Interviewer: The target is ribosomal RNA small subunit methyltransferase G from Verrucomicrobiota: MADKNPFEKIPNLGPQKAGALFEFARLLREANAKVNLLSRKDTDDLEYRHVAFCAAISAFFTPAEGARIADVGSGGGLPGIVMAILYPQAEISMFDGVGKKIAMVNEMCERLSLKNARGFHARIEEQKGVFDYCTGRSVCALPAFFGFVKKKLAAGKRGSLENGVIYFKGGELEGELLKKNILPDARLDLEEFFGDPRFEGKSIMHFKARDAARI

The starting design is a 70-residue minibinder: MRRRVFSIRLNNGIPLDVYKIGEAYEVRRDGEPVARMLPSELREAVAAIGFAPDDEAELLEHMRVLARVQ

The predicted pose of the binder on its target:
Amino acid sequence: MADKNPFEKIPNLGPQKAGALFEFARLLREANAKVNLLSRKDTDDLEYRHVAFCAAISAFFTPAEGARIADVGSGGGLPGIVMAILYPQAEISMFDGVGKKIAMVNEMCERLSLKNARGFHARIEEQKGVFDYCTGRSVCALPAFFGFVKKKLAAGKRGSLENGVIYFKGGELEGELLKKNILPDARLDLEEFFGDPRFEGKSIMHFKARDAARI
Amino acid sequence: MRRRVFSIRLNNGIPLDVYKIGEAYEVRRDGEPVARMLPSELREAVAAIGFAPDDEAELLEHMRVLARVQ
């Protein structure tokens, strides 16, 4: 029973949101079969390694009504679509340079009846507007990621964390960040949070916009 | 090794580690426990730490989200 509920530890999920996360996992498997988005190992445990990983953001972050969240390098909608399911109160914009991935993302949003999310075949640094939060997952090294988004972050606090970057990280912080004393002000450690070795070395980190800008 | 589940740095620079032990949370500062509480006890337990009002309010906000206390 516990082994068949990857979302058991996700707080206050409710049956409607849990059902939407399972349906997203199903749609992601379907899409991956067409275009090989994930490795075979990732596909076998997709509900844990991708969907639950992304959903853990809700354990330490809640956006306010109307918060603008940009998911950079969204790929198959990770974490973008997961956040759209978790946070119907937020506006989720998903960016990727690969048009085929964005087409799939928009199709999945439609099939999930998500009104608060849209994919854009664009680079975030070329956008005119700003966002309250920028997210990324295995997009690139954090210093480069900060370079892409630092001018796209509005000042303020549009949720339980200050505006800034929320990054889904494997491994340790890059030495460049440590030397500049650019540290996360909030961090969730996923192996301990889930009690599950599949998440070894994985964390979700928040950086204030002003700290990310010091890159 | 099993350690913290969450870490935070308050705006004035206070670093805290949060552990989940069963259904309870334990807040540590520099490895020393400073509070332990169930989600229903967050306000009283955080107040008992003795932080200045702004720091207390900031910690309460983080713990409320982590524990999903509405």
């Amino acid at each position: 029973m516990a082994d068949k509920n990857p979302f058991e530890k996700i707080p206050n999920l409710g049956p409607q949101k849990a059902g939407a996360l399972f349906e997203f996992a199903r749609l992601l498997r379907e899409a991956n079969a067409k275009v090989n988005l994930l490795s075979r190992k990732d596909t076998d445990d997709l509900e844990y390694r991708h969907v639950a990983f992304c959903a853990a953001i809700s354990a330490f972050f809640t956006p306010a009504e109307g918060a603008r969240i940009a998911d950079v390098g969204s790929g198959g909608g990770l974490p973008g679509i997961v956040m759209a399911i978790l946070y119907p109160q937020a506006e989720i914009s998903m960016f990727d340079g690969v048009g085929k991935k964005i087409a799939m993302v928009n199709e999945m949003c439609e099939r999930l009846s998500l009104k608060n999310a849209r994919g854009f075949h664009a680079r975030i640094e070329e956008q005119k507007g700003v966002f309250d939060y920028c997210t990324g997952r295995s997009v690139c090294a954090l210093p480069a990621f900060f370079g892409f988004v630092k001018k796209k972050l509005a000042a303020g606090k549009r949720g339980s964390l200050e505006n800034g970057v929320i990054y889904f990280k494997g491994g340790e912080l890059e030495g460049e960040l440590l030397k500049k004393n650019i540290l996360p002000d909030a961090r969730l450690d996923l192996e301990e949070f889930f009690g599950d070795p599949r998440f070894e070395g994985k964390s979700i980190m928040h950086f204030k916009a002003r700290d990310a800008a010091r890159i | 090794m099993r350690r913290r589940v969450f870490s935070i740095r308050l705006n004035n620079g206070i670093p805290l580690d949060v552990y989940k032990i069963g259904e309870a949370y334990e807040v540590r500062r520099d490895g020393e426990p400073v509070a332990r509480m169930l989600p229903s006890e967050l306000r009283e337990a955080v107040a008992a730490i003795g932080f200045a009002p702004d720091d207390e309010a900031e910690l309460l906000e983080h713990m409320r989200v982590l524990a999903r206390v509405q």

Where do they meet?

Designer: The binder's first strand pairs with the target strand from Asp185 to Asp189, while its second helix lies against target Phe60 and Phe61 and reaches Lys157. All structures and binding effects here are computed and would need testing by experiment.

Interviewer: The first step is R4P/S7E. Binder Arg4 forms a salt bridge with target Asp189 but sits near the like-charged Arg187, whose backbone pairs with binder Ser7. Beneficial, detrimental or neutral?

Designer: Strongly beneficial in the prediction, so this becomes the parent sequence. Glu7 keeps the backbone bond and adds packing and a salt bridge with Arg187. Pro4 makes little contact, and binder Arg3 takes over Asp189. Better charge matching probably helps, though the mutations' contributions can't be separated.

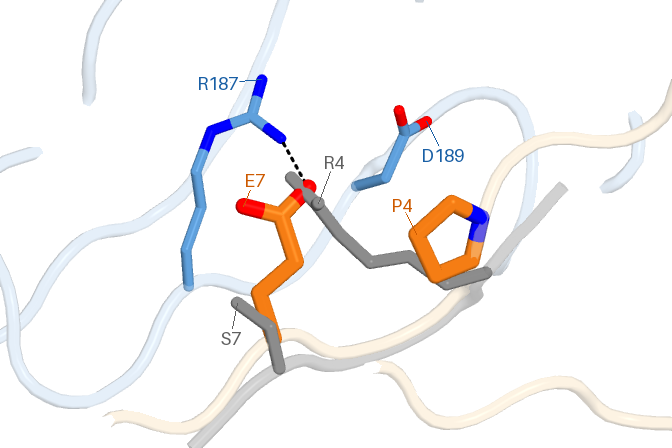
R4P/S7E near target Arg187 and Asp189, with old side chains gray, new ones orange and target residues blue. In every panel, a dashed line is a polar contact in that particular model; the discussion ignores those that don't recur across predictions.

Interviewer: Binder Val34, in the fourth strand, has no lasting target contact. Does V34L make the binder less sticky?

Designer: No, it is predicted to be about equally sticky. Leucine doesn't engage the target either, which may be why. Val34 stays.

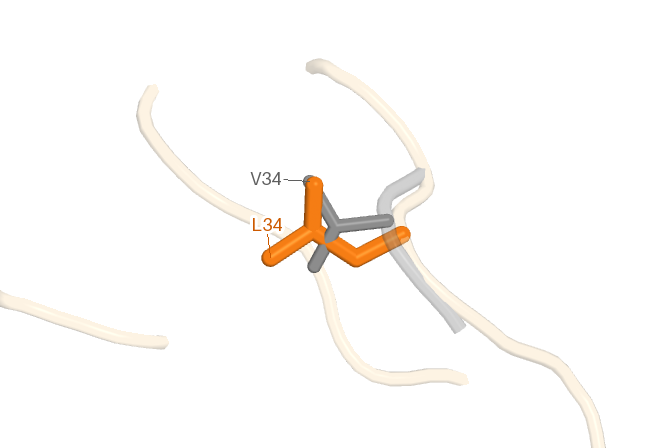
V34L, with no target residue close enough to draw.

Interviewer: E7W/E61L replaces the binder glutamates that pair with target Arg187 and Lys157. Is it predicted to be the better binder?

Designer: No, predicted worse, so both glutamates stay. Trp7 keeps the backbone bond and lies along target Pro184 to Arg187, and Leu61 rests against target Ser160. That packing apparently can't replace the salt bridges, though either mutation could be responsible.

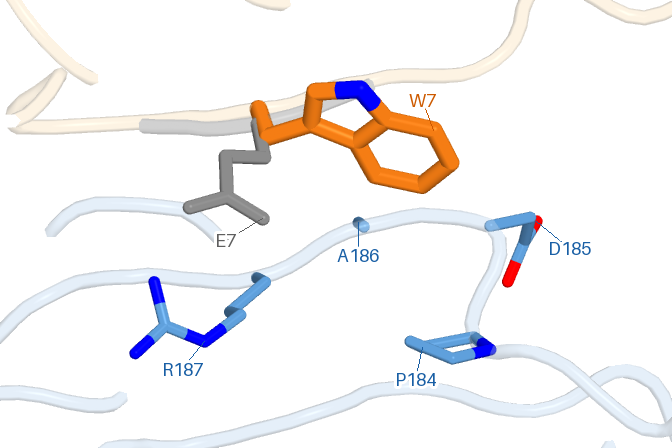
E7W beside target Pro184, Asp185, Ala186 and Arg187.

Interviewer: Binder Phe6 nestles among target Phe60, Ala186, Arg187 and Leu188, and binder Asn11 hydrogen-bonds to target Lys208. Which label fits F6W/N11G?

Designer: Strongly detrimental to predicted binding, and it is dropped. Trp6 loses Ala186, and Gly11 only grazes Lys208. The larger ring may fit poorly, the lost hydrogen bond may matter, or both.

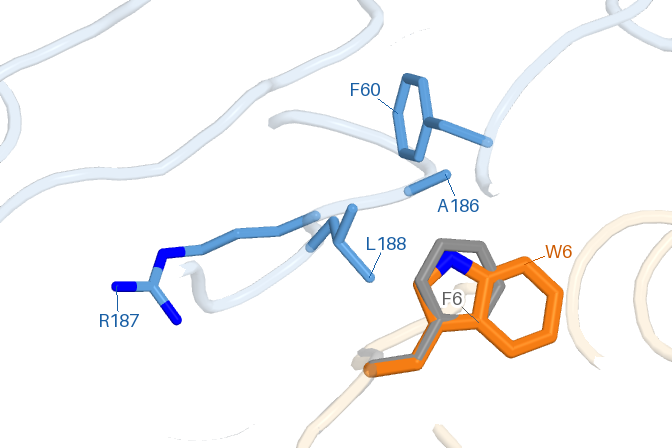
F6W among target Phe60, Ala186, Arg187 and Leu188.

Interviewer: E7R changes the binder glutamate paired with target Arg187. Does the binder become less sticky?

Designer: Yes, predicted less sticky. The backbone bond survives, but Arg7 puts a positive charge beside Arg187, probably turning attraction into repulsion. This single mutation supports a role for the negative charge, and Glu7 stays.

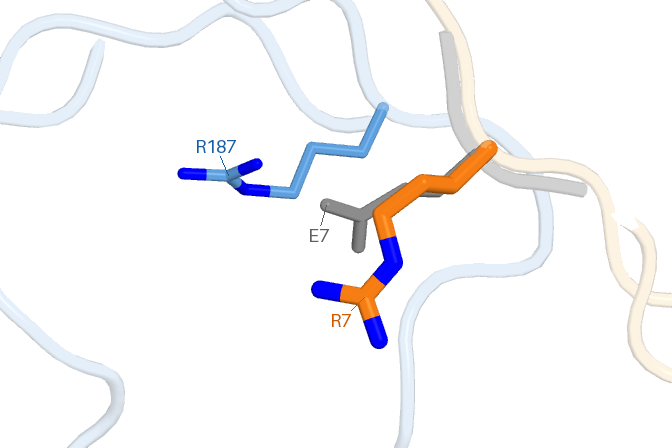
E7R next to target Arg187.

Interviewer: In the parent sequence, binder Arg68 sits in a loop against target Pro11. Is R68G predicted to bind better?

Designer: Yes, predicted better, and it joins the parent sequence. The Gly68 backbone hydrogen-bonds to target Asn12. Glycine's small size and flexibility may let the loop settle closer.

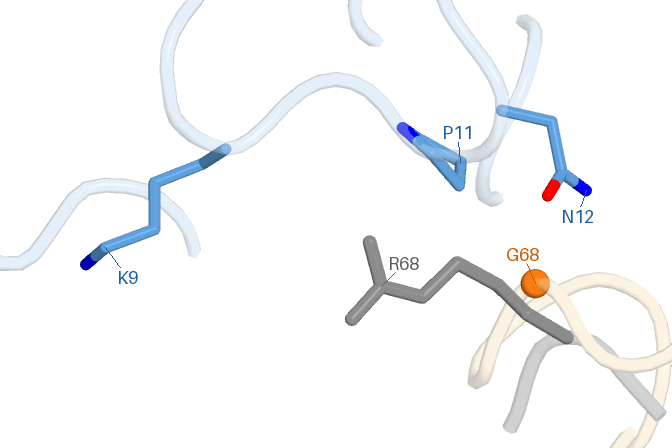
R68G near target Lys9, Pro11 and Asn12.

Interviewer: Binder Val5 pairs with the backbone of target Asp189 and touches Glu192 and Phe193. Is V5H beneficial, detrimental or neutral?

Designer: Detrimental, as modelled, so Val5 stays. His5 keeps the backbone bond and Phe193 but loses Glu192. Binder Arg3 also stops packing against Glu192, and binder Val65 leaves target Ala59. A polar ring may sit less snugly here than a nonpolar side chain.

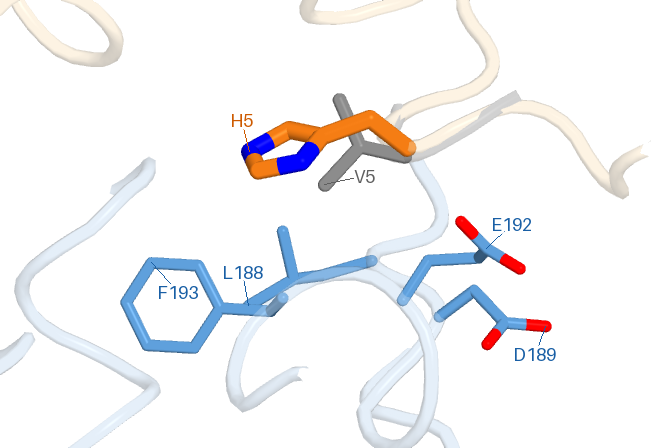
V5H beside target Leu188, Asp189, Glu192 and Phe193.

Interviewer: Binder Ile8 just brushes target Asp185, while binder Val65 rests on target Ala59, Phe60 and Phe61. With I8R/V65G, is the binder less sticky?

Designer: Yes, predicted far less sticky, and neither mutation is kept. Arg8 touches target Ala186, but Gly65 makes only glancing contacts. Binder Asn11 and Glu61 lose their partners, binder His62 meets Phe60, and binder Lys20 approaches the like-charged target Lys9. Removing valine's hydrophobic packing plausibly shifts the interface, although Arg8 may contribute.

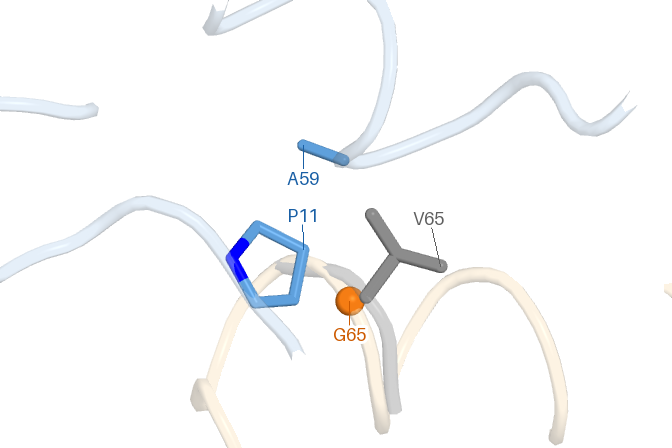
V65G near target Pro11 and Ala59, with the old binder laid onto the new pose.

Interviewer: The binder's terminal Gln70 has no stable partner on the target. Is Q70T predicted to be the better binder?

Designer: No, predicted comparable. Threonine finds no steady partner either, and the parent sequence is unchanged.

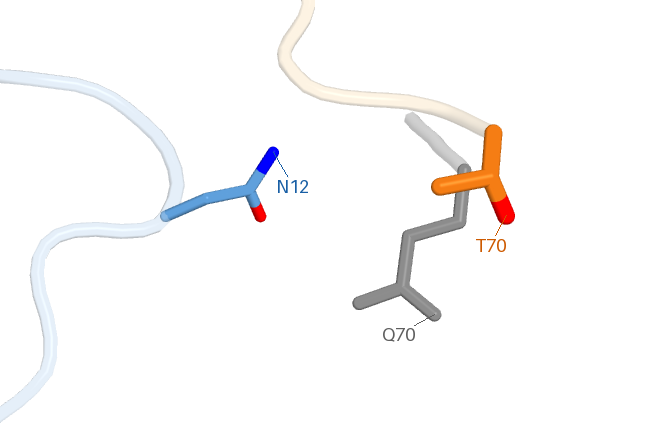
Q70T with target Asn12.

Interviewer: Binder Arg3 forms salt bridges with target Asp189, Glu191 and Glu192, and binder Val65 covers target Ala59 to Phe61. How would you label R3K/V65I?

Designer: Neutral in the prediction, so it isn't adopted. Lys3 bridges to Asp189 and Glu191 and still touches Glu192. Ile65 keeps Ala59 and Phe60 but loses Phe61. Preserving the positive charge and the branched hydrophobic side chain seems to be enough.

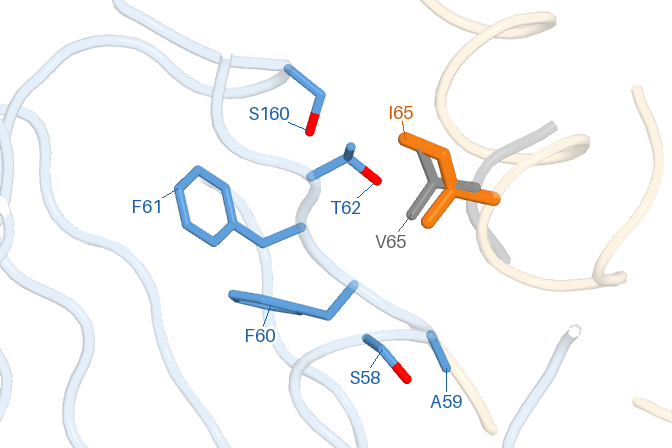
V65I near target Ser58 to Thr62 and Ser160.

Interviewer: Binder Glu61, on the second helix, pairs with target Lys157 and leans on Ser160. Does E61Y make the binder less sticky?

Designer: Yes, it is expected to be less sticky, and Glu61 stays. Tyr61 keeps Ser160 and hydrogen-bonds to target Thr62, but the salt bridge goes. Binder Asn11 loses target Lys208, and binder Val65 loses target Phe60 and Phe61. These losses together probably outweigh new packing by binder Ile8 on target Ala186 and binder Leu66 on target Phe193.

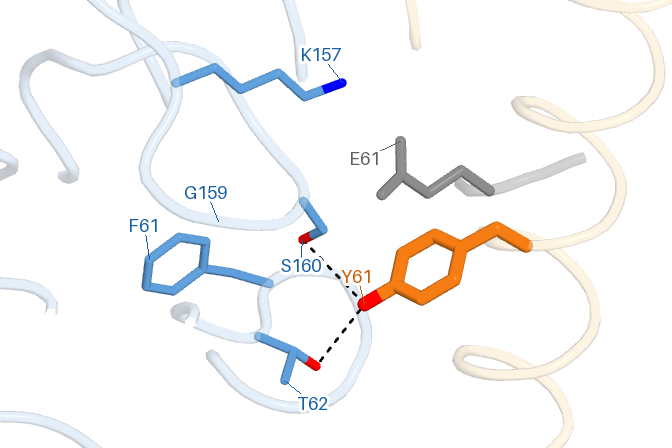
E61Y among target Phe61, Thr62, Lys157, Gly159 and Ser160.

Interviewer: The binder's own Asn12 lies in a loop, without persistent target contact. Is N12S predicted to bind better?

Designer: Yes, predicted better, and it enters the parent sequence. Ser12 has no persistent contact either, so the contacts don't explain the gain.

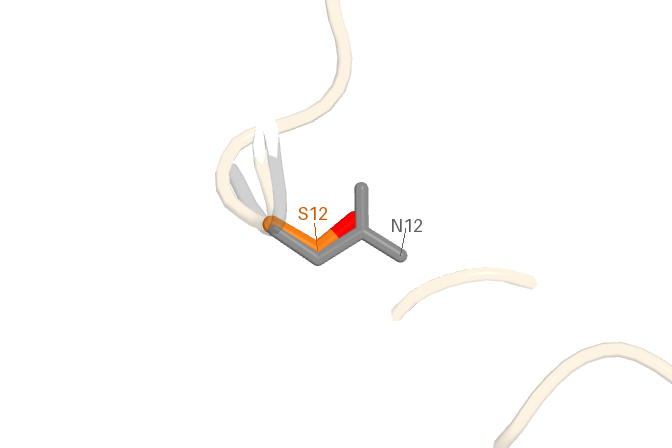
Binder mutation N12S, with no target residue near enough to show.

Interviewer: Binder Val5 touches target Glu192 and Phe193, and binder Glu61 pairs with target Lys157. Is V5K/E61Y beneficial, detrimental or neutral?

Designer: Strongly detrimental, as computed, so it is set aside. Lys5 retains valine's contacts, while Tyr61 hydrogen-bonds to target Ser160 and gives up the salt bridge. Binder Val65 loses target Phe61, and binder Gly68 loses target Asn12. E61Y alone costs less, hinting that lysine adds a penalty, though the parent sequences differ.

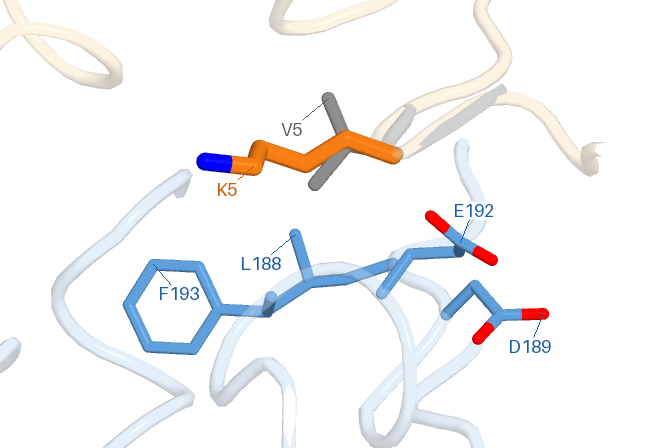
V5K beside target Leu188, Asp189, Glu192 and Phe193.

Interviewer: Binder Arg2, in the opening loop, forms a salt bridge with target Glu192. Is the binder less sticky with R2K?

Designer: No, predicted about as sticky, and Arg2 stays. Lys2 hardly reaches Glu192, while binder Leu66 gains a backbone hydrogen bond with target Ala59. The bridge may matter little, or the new bond may offset its loss.

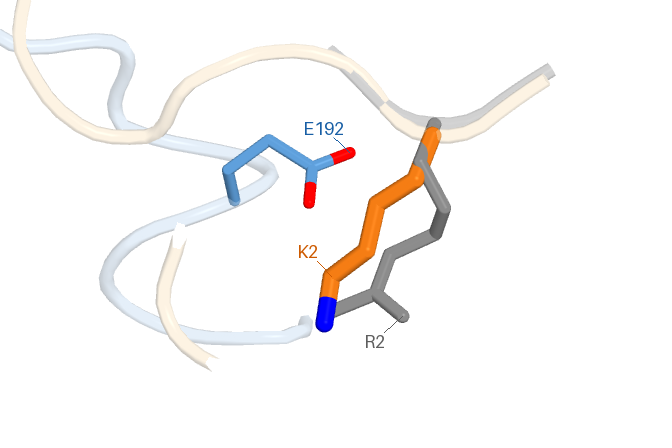
R2K near target Glu192.

Interviewer: V5F/E61R changes the binder valine against target Glu192 and Phe193, and the glutamate facing target Lys157. Is it predicted to be the better binder?

Designer: No, predicted comparable, so the parent sequence stands. Phe5 keeps valine's contacts and adds target Leu188, whereas Arg61 brings like charge near Lys157. Binder Leu66 gains target Phe60, and binder Val65 loses target Ala59. Extra hydrophobic packing may balance poorer charge matching, but neither mutation appears alone.

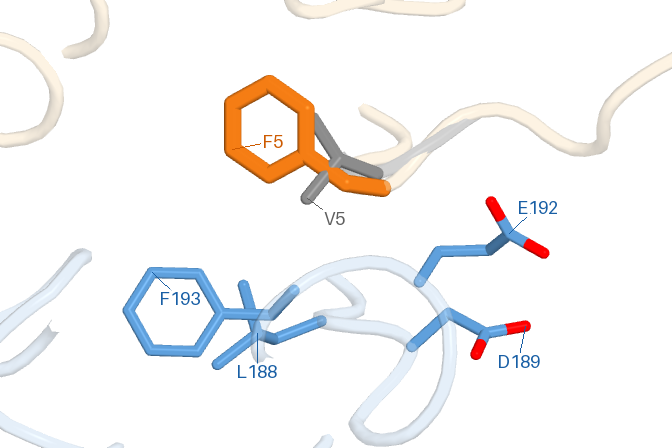
V5F beside target Leu188, Asp189, Glu192 and Phe193.

Interviewer: Which design comes out best overall?

Designer: The one carrying R4P/S7E/N12S/R68G, predicted to bind far better than the start, with a confidently modelled interface: MRRPVFEIRLNSGIPLDVYKIGEAYEVRRDGEPVARMLPSELREAVAAIGFAPDDEAELLEHMRVLAGVQ

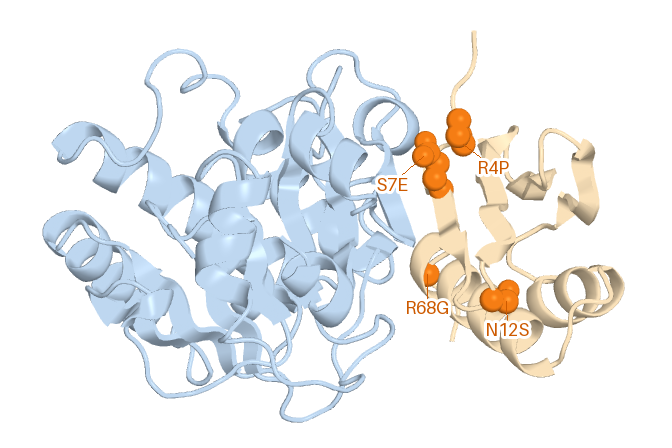
The final complex, with the target pale blue, the binder pale orange and side chains that differ from the start as orange spheres.

Interviewer: So what does this target want from a binder?

Designer: The predictions favor a strand whose positions 5, 7 and 9 pair with the backbone of target Asp189, Arg187 and Asp185. Along it, they favor a nonpolar residue at 5 against target Phe193, phenylalanine at 6 against target Phe60 and Leu188, and glutamate at 7 facing Arg187. Nearby, a positive side chain at binder position 3 suits the target's acidic Asp189, Glu191 and Glu192, and binder Asn11 hydrogen-bonds to target Glu162 and Lys208.

On the binder's helix, they favor valine or isoleucine at 65 over target Ala59 and Phe60, and glutamate at 61 toward target Lys157, although arginine is tolerated alongside binder Phe5. In its loops, they prefer glycine at 68 and, for unclear reasons, serine at 12.

They disfavor arginine at 7, histidine at 5 and tyrosine at 61. Evidence from paired mutations alone also counsels against lysine at 5, tryptophan at 6 or 7, arginine at 8, leucine at 61 and glycine at 11 or 65.